# Fitting an antibody to MsrB, side chain by side chain

This site on the peptide methionine sulfoxide reductase MsrB poses a mixed chemical problem. Prolines and aromatic rings offer nonpolar surface, but among them sit histidines and charged groups that are costly to shield from water. A binder has to accommodate both.

The target sequence: MSSDDLKRRLDPIQYAVTQEAATEPPFSGRYWNHVEPGKYRCVCCGVTLFDSSAKFDAGCGWPSYWEPVDAFCVERRTDTSHGMVRVEVRCHQCLAHLGHVFDDGPLPTGERYCINSAALDFNPDPS

The starting antibody Fv: VH: QVQLVQSGAEVKKPGASVKVSCKGSGYTSTLALIHWVRQAPGQRLEWIGEIIIIIAQPYYNQKFKGRVTLTVDISASTAYMELSSLRSEDTAVYYCARIEFLDPGDGLEEVWGQGTLVTVSS VL: DVVMTQSPLSLPVTPGEPASISCRSSQSLGDSGGGALLNWYLQKPGQSPQLLIYGVSNRYSGVPDRFSGSGSGTDFTLKISRVEAEDVGVYYCMQYTFGSATFGQGTKVEIK

Predicted complex (target, then binder):
Amino acid sequence: MSSDDLKRRLDPIQYAVTQEAATEPPFSGRYWNHVEPGKYRCVCCGVTLFDSSAKFDAGCGWPSYWEPVDAFCVERRTDTSHGMVRVEVRCHQCLAHLGHVFDDGPLPTGERYCINSAALDFNPDPS
Amino acid sequence: QVQLVQSGAEVKKPGASVKVSCKGSGYTSTLALIHWVRQAPGQRLEWIGEIIIIIAQPYYNQKFKGRVTLTVDISASTAYMELSSLRSEDTAVYYCARIEFLDPGDGLEEVWGQGTLVTVSS
Amino acid sequence: DVVMTQSPLSLPVTPGEPASISCRSSQSLGDSGGGALLNWYLQKPGQSPQLLIYGVSNRYSGVPDRFSGSGSGTDFTLKISRVEAEDVGVYYCMQYTFGSATFGQGTKVEIK
């Protein structure tokens, strides 16, 4: 999918986050305090990335998950930007930037996927 | 180093408007905020509002809603604060600050302008 | 509106001694998931404010480790373990919720 196609489909914040690895302001997104059961899909390509059952309140102003729906739906890579060493998380299918993963999360994984709301599109579970 | 340069001091009469500019470098593709803050002589800092640069979306302190307008010109790397229906109590130094969040919970960058004195006198 | 109240409002210090500034909010800011941040600023004489601490306890880049922040709920504290001459100025706490912020009255720190 071309950069021009994404610019037409995505709003400016979604584009900056997914394509330019920007971070949305804390508490500004749609999903940091969202609790409805459902699936969180990549806003760029539509693959399911996270399920509400793995979502938890990390208290940081961004949606947080202790695991993705499948280990292979995300890609991890070392990120040394801004003088920090972090682990970037990207959509495996389309390489959209999602956020970062940390080792300070809850059981069962001990991991915290801290994800920009602007990278996600929520689909509620059928009732 | 990002620097913010504000427009010069202004003297206004009651009932007039003032437009303060805040010029930076690197507004071109940022998911950053511009905050506006004022400080009347001998008083605390007072938050006026903020604007998300890339979408030009303002948020206002309710005290100023209806009298303040925040805008941004991305191509000129300049943000503006316009305050209308000026009163003597609007005499203050007006500051802008640019804030960019780098990572959830782990960092931000924040830079302040030098301030602009606005004097409202009859 | 959230009201931020600082004490003391004036704090004369001797260089090398510790200093402590208190900030109380009229509403709970929550611990880490309450939708609000608590920041500390220093305004040196004749200068713009500068960020010292963000999110209660995180030291901003370049801020010396003699500055520390703590607190939760409605009660927050900025500590300076050993005051230096360049630390004089007015200290402000600020609460920030996306789209809104409120400053305390300020605490003037000066060498006695």

Every structure and outcome here is a model's prediction, untested in the laboratory. Antibody residues carry H: for heavy or L: for light, target residues have no prefix, and numbering is sequential along each chain.

Initially, CDR-H3 reaches across Pro25, Trp62 and Arg86, the other heavy loops meet the helix around Ile13, and the light chain covers Phe27. Each trial mutates the best design so far, called the parent, and is compared with it.

## Trial 1: H:Phe101 to Trp and L:Asp31 to Ser

With these mutations in CDR-H3 and CDR-L1, computed binding goes up. Tryptophan keeps phenylalanine's contacts with Pro25 and Pro26, and its larger ring also reaches Thr23 and Trp62. Serine hydrogen-bonds to Asp57, whereas the like-charged aspartate has no steady partner. Either mutation could be responsible, and both carry forward.

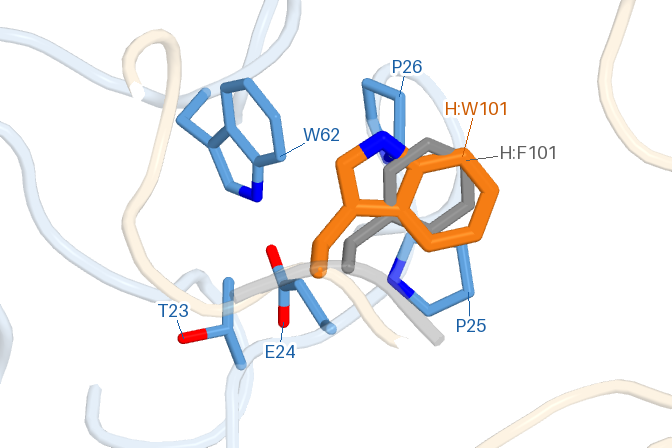
H:Phe101 to Trp, with the old side chain gray, the new one orange, and target residues including Pro25 and Trp62 blue. Dashes in these pictures mark polar contacts in a single prediction; the discussion ignores those that don't recur across predictions.

## Trial 2: L:Ser31 to Thr and L:Gly35 to Val

Computed binding goes down with this CDR-L1 pair. Valine rests against Phe27 and Gly59, where glycine only grazes the target, but threonine loses the hydrogen bond to Asp57. H:Asp103 also leaves Phe102. Two branched side chains may be awkward for this loop, though their effects cannot be separated. The parent stays.

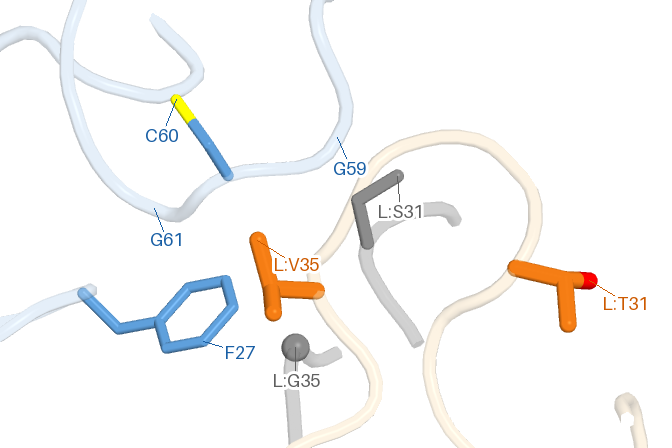
L:Ser31 to Thr and L:Gly35 to Val near Phe27 and Gly59, with the old binder overlaid on the new pose.

## Trial 3: H:Leu31 to Pro

Proline in this CDR-H1 position leaves computed binding about the same. Leucine touches Ile13, Ala22, Glu24 and Pro25, while the compact proline retains only Ile13 and Ala22. The extra reach apparently matters little. Leucine remains in the parent.

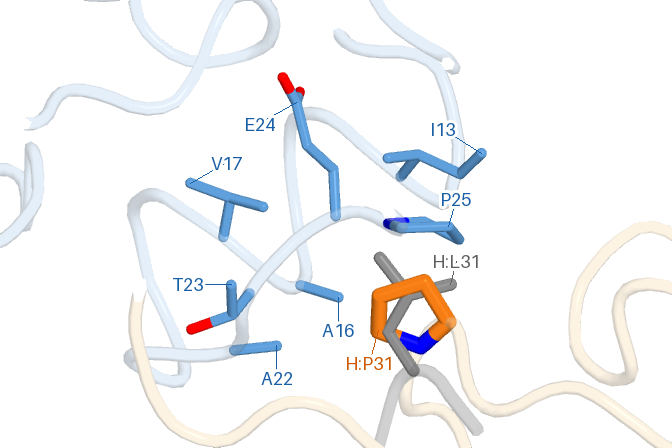
H:Leu31 to Pro beside Ile13, Ala22, Glu24 and Pro25.

## Trial 4: H:Ser29 to Asp and H:Gly105 to Glu

When these acids enter CDR-H1 and CDR-H3, computed binding goes down. H:29 only brushes Glu20 either way. Unlike the scarcely engaged glycine, H:Glu105 meets Phe102 and forms a salt bridge with Arg112. However, it also approaches the negative Asp104, and H:Asp103 loses its hydrogen bond to His100. Repulsion or lost flexibility may outweigh the new bridge. Neither mutation is kept.

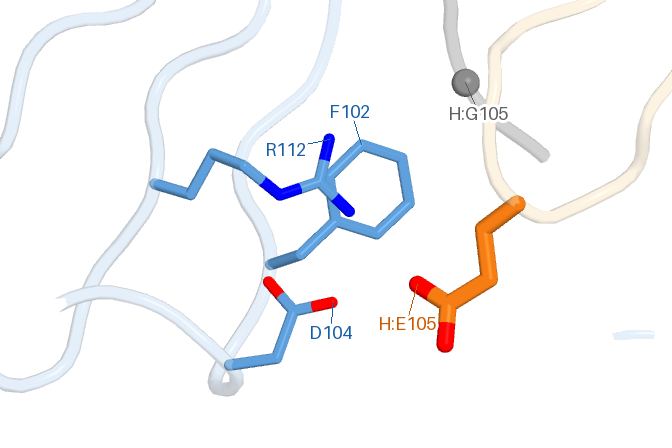
H:Gly105 to Glu near Phe102, Asp104 and Arg112, with the old binder overlaid on the new pose.

## Trial 5: H:Leu31 to Ile

Computed binding holds steady when leucine becomes its isomer. Isoleucine keeps Ile13, Ala22 and Pro25 and trades Glu24 for Ala16, plausibly an even exchange of packing. The parent is retained.

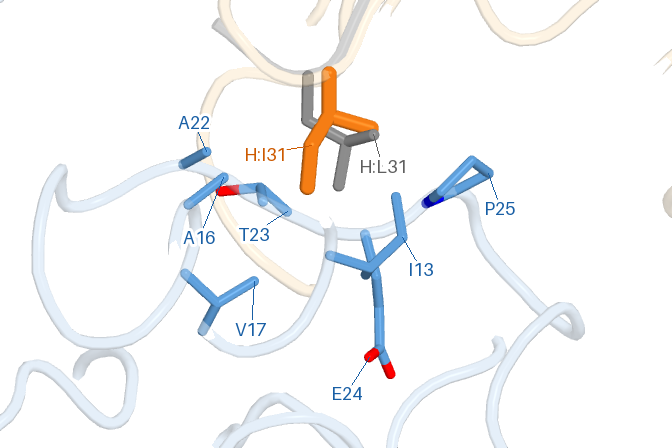
H:Leu31 to Ile among Ile13, Ala16, Ala22 and Pro25.

## Trial 6: H:Asp106 to Gly

With this CDR-H3 side chain removed, computed binding goes up. Aspartate lies against Phe102, whereas glycine merely skims Trp62. Nearby, H:Pro104 gains Ile115, although hydrogen bonds from the H:Leu102 backbone to Thr23 and from H:Asp103 to His100 disappear. The contacts alone do not explain the gain; glycine may let the loop settle or spare it a partly buried charge. This becomes the parent.

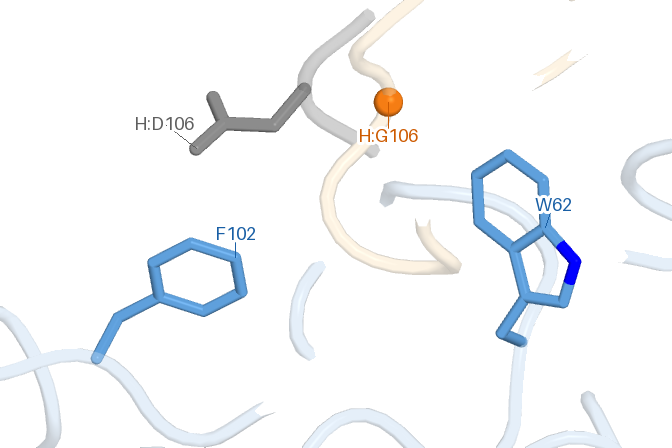
H:Asp106 to Gly beside Trp62 and Phe102.

## Trial 7: H:Leu33 to Met and L:Ser31 to Met

Methionines in CDR-H1 and CDR-L1 leave computed binding essentially unchanged. H:Met33 covers Pro25 as leucine does. L:Met31 replaces serine's hydrogen bond with packing against Trp32, Asp57 and Gly59, while H:Glu109 loses a hydrogen bond to His82. The gains and losses may cancel, and neither mutation carries forward.

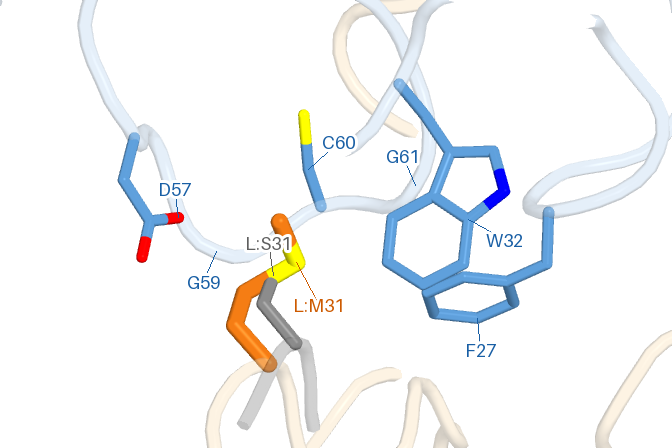
L:Ser31 to Met near Trp32, Asp57 and Gly59.

## Trial 8: H:Leu33 to Lys

Computed binding goes down sharply with lysine here. Leucine's contact with Pro25 vanishes, and lysine finds no steady partner. H:Glu109 loses its bond to His82, though the H:Leu102 backbone regains Thr23. Since the methionine variant tolerates that same His82 loss, the likelier problem is a charge where Pro25 needs nonpolar cover. Leucine stays.

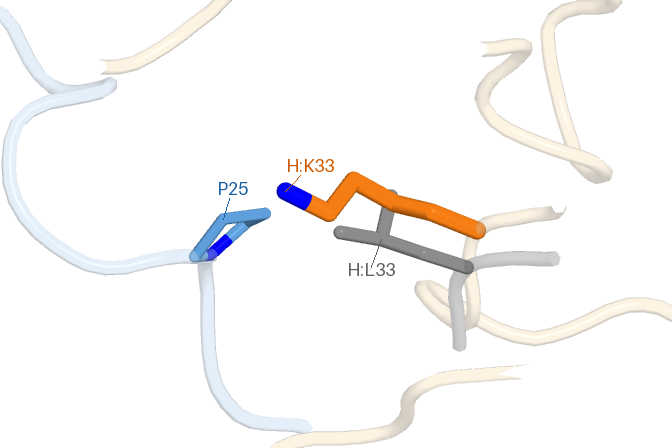
H:Leu33 to Lys next to Pro25.

## Trial 9: H:Gly107 to Asn

With asparagine at this CDR-H3 position, computed binding goes up. Glycine makes no lasting contact, while asparagine reaches Met84 without other contacts changing. The benefit probably comes from covering more of that methionine, which even a polar side chain can do. The mutation joins the parent.

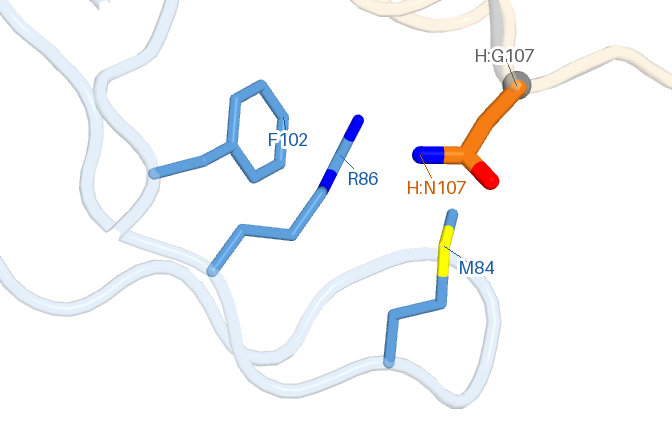
H:Gly107 to Asn near Met84, Arg86 and Phe102.

## Trial 10: H:Pro104 to Ile and L:Ser31 to Asn

Computed binding goes down steeply for this pair. In CDR-H3, isoleucine keeps proline's contacts with Trp62, Gly99, Cys114 and Ile115, loses Thr23, and adds His100, Phe102 and Asn116. Its neighbours suffer: H:Leu102 and H:Asp103 lose their backbone hydrogen bonds to Arg86 and Thr23, respectively, and H:Asp103 leaves His100. L:Asn31 touches Asp57 and Gly59 without serine's hydrogen bond. A distorted CDR-H3 is plausible, but this trial cannot apportion blame. Both mutations are dropped.

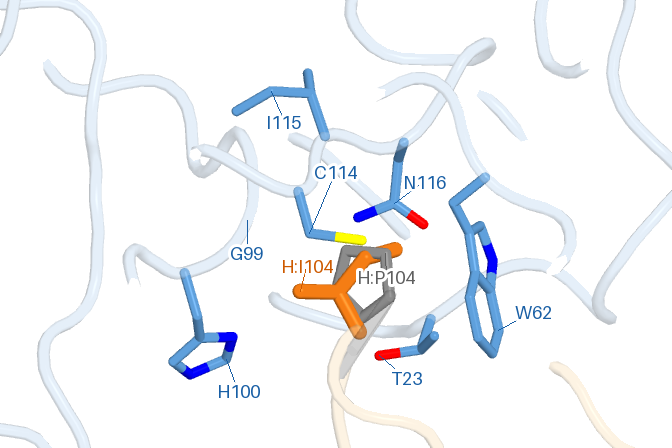
H:Pro104 to Ile among Thr23, Trp62, Cys114 and Ile115.

## Trial 11: H:Gln57 to Val and H:Glu100 to Val

Valines in CDR-H2 and CDR-H3 make no appreciable difference to computed binding. Neither position steadily touches MsrB before or after, which probably explains the indifference. The parent stands.

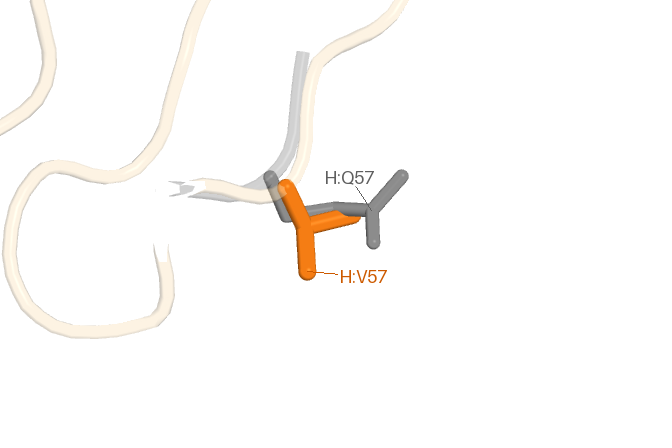
H:Gln57 to Val, with no target residue close enough to draw.

## Trial 12: H:Ile55 to Thr and H:Glu100 to Val

Computed binding stays level with this combination. In CDR-H2, isoleucine touches Pro12 and threonine instead touches Ile13, suggesting that this helix accepts a smaller, more polar neighbour. H:100 still has no steady contact. Neither mutation is adopted.

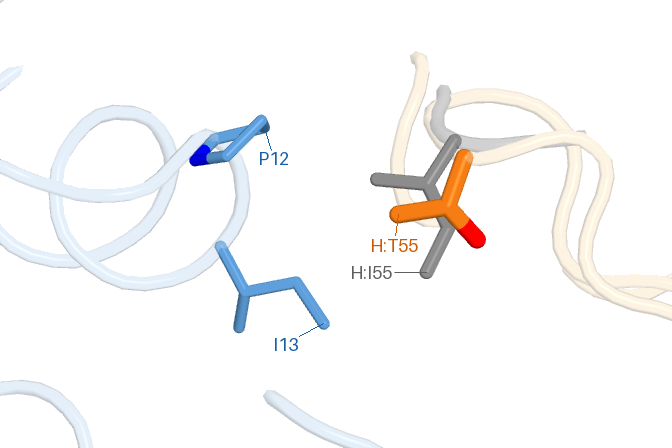
H:Ile55 to Thr beside Pro12 and Ile13.

## Trial 13: H:Pro104 to Trp and H:Asn107 to Asp

After these CDR-H3 mutations, computed binding goes down by a wide margin. Despite its size, tryptophan retains only Trp62 and Cys114 of proline's partners. The H:Asp103 backbone loses Thr23 and L:Tyr96 loses Pro26, while H:Ile55 gains Ile13. H:Asp107 meets Met84 as asparagine does. The bulky ring probably fits poorly, though the added charge may contribute. The parent is unchanged.

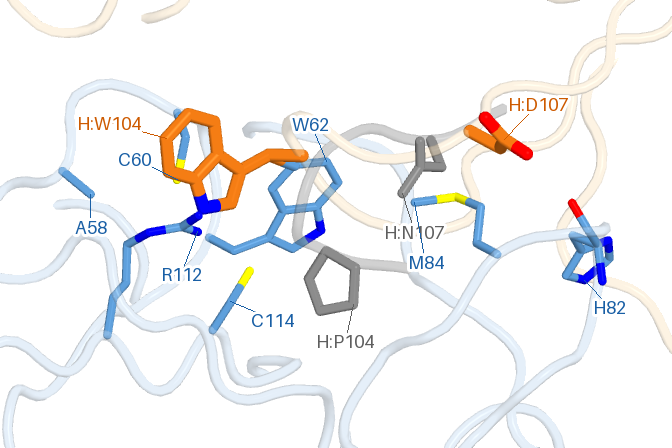
H:Pro104 to Trp and H:Asn107 to Asp near Trp62, Met84 and Cys114, with the old binder overlaid on the new pose.

## Trial 14: H:Pro104 to Ile

With isoleucine alone, computed binding goes down sharply, so this mutation suffices without the light-chain change of trial 10. It again touches more of the target than proline does, and the neighbouring backbone bonds to Arg86 and Thr23 again disappear. Ile13 also passes from H:Ile54 to H:Ile55. Proline, which stays, probably holds the loop in a shape that added packing cannot replace.

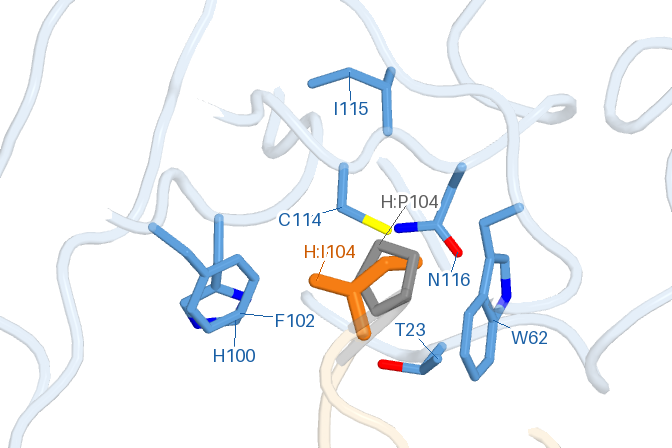
H:Pro104 to Ile near Trp62, His100, Phe102 and Asn116.

## Trial 15: H:Leu31 to Ile and H:Leu33 to Met

Together, these CDR-H1 mutations leave computed binding about where it is. Isoleucine exchanges Glu24 for Ala16, and methionine keeps Pro25 covered. H:Ile54 loses Ile13 and L:Tyr96 loses Pro26 at no evident net cost, perhaps because CDR-H1 still supplies similar nonpolar cover. Both leucines remain.

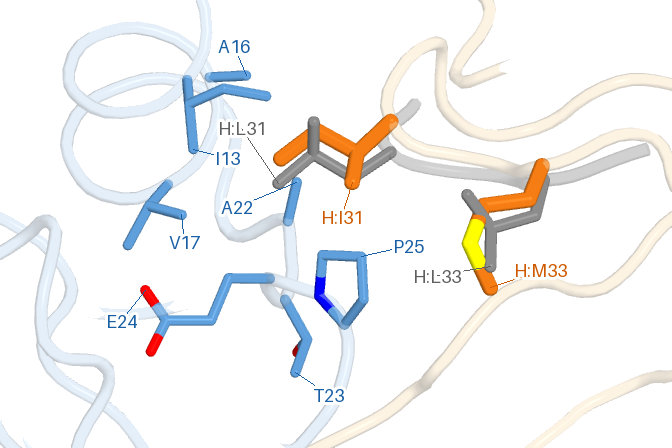
H:Leu31 to Ile and H:Leu33 to Met near Ile13, Ala16 and Pro25.

## Trial 16: H:Asp103 to Ile

Computed binding goes down heavily when this CDR-H3 acid turns nonpolar. Isoleucine still touches Arg86 and His100, but the salt bridge to Arg86 and the backbone bond to Thr23 are gone. H:Leu102 gains a backbone bond to Thr23 while losing one to Arg86 and its contact with Met84. Covering arginine without balancing its charge is the likely penalty. Aspartate stays.

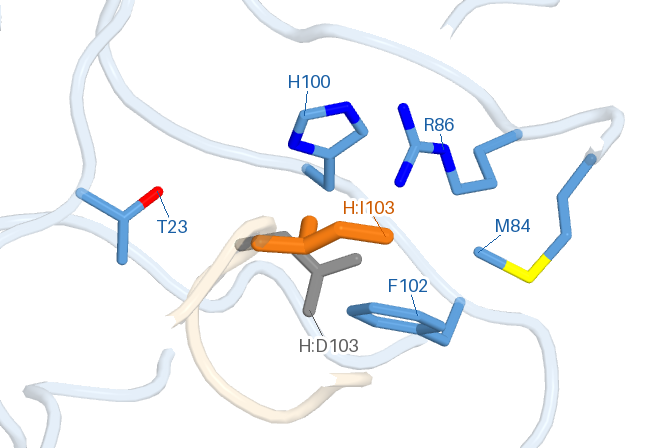
H:Asp103 to Ile beside Thr23, Arg86 and His100.

## Trial 17: H:Asn107 to His

Histidine here gives much the same computed binding. It keeps asparagine's contact with Met84 and adds Phe102, suggesting that reaching Met84 is the useful feature they share. Asparagine is retained.

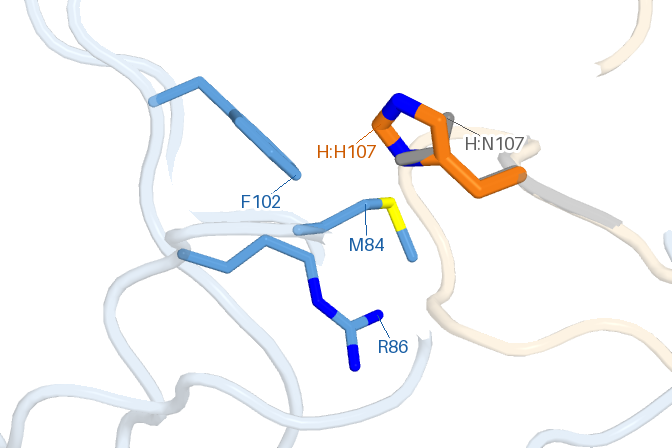
H:Asn107 to His near Met84, Arg86 and Phe102.

## The resulting design

The best variant is that of trial 9, which combines H:Phe101 to Trp, H:Asp106 to Gly, H:Gly107 to Asn and L:Asp31 to Ser. Relative to the start, computed binding goes up greatly, and the interface is predicted with confidence.

Its sequence: VH: QVQLVQSGAEVKKPGASVKVSCKGSGYTSTLALIHWVRQAPGQRLEWIGEIIIIIAQPYYNQKFKGRVTLTVDISASTAYMELSSLRSEDTAVYYCARIEWLDPGGNLEEVWGQGTLVTVSS VL: DVVMTQSPLSLPVTPGEPASISCRSSQSLGSSGGGALLNWYLQKPGQSPQLLIYGVSNRYSGVPDRFSGSGSGTDFTLKISRVEAEDVGVYYCMQYTFGSATFGQGTKVEIK

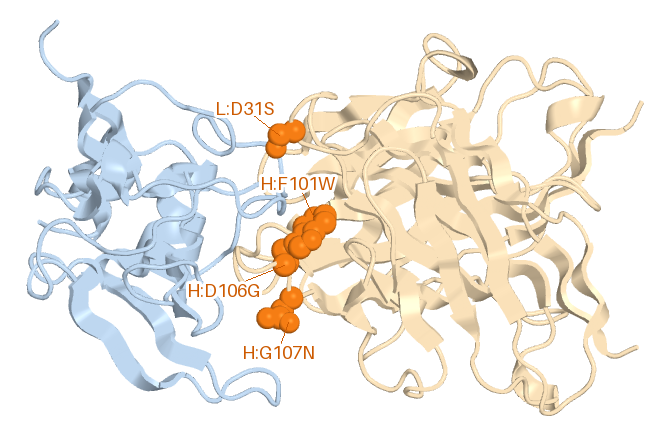
The final complex, with MsrB pale blue, the antibody pale orange and side chains that differ from the start as orange spheres.

## What MsrB wants from a binder

The predictions favor an interface built around CDR-H3. They call for an acid at H:103 to pair with Arg86, and for proline at H:104, against Trp62 and Cys114, apparently to preserve the neighbouring backbone hydrogen bonds. They also favor glycine over aspartate at H:106, and asparagine or histidine at H:107 to reach Met84. Tryptophan at H:101 and serine at L:31 help as a pair, with their separate shares unknown.

The stretch from Pro25 to Phe27 takes nonpolar cover in the models, from leucine or methionine at H:33 alongside L:Leu37, L:Tyr96 and L:Phe98. There is more freedom near the helix, where H:31 accepts leucine, isoleucine or proline and H:55 tolerates threonine.

The predictions argue most strongly against lysine at H:33, a nonpolar replacement for H:Asp103, and bulkier residues at H:104. Less certainly, they caution against an acid near the target's Asp104 and branched side chains at L:31 and L:35. Here, extra contacts seem worthwhile only when loop shape and charge pairing survive.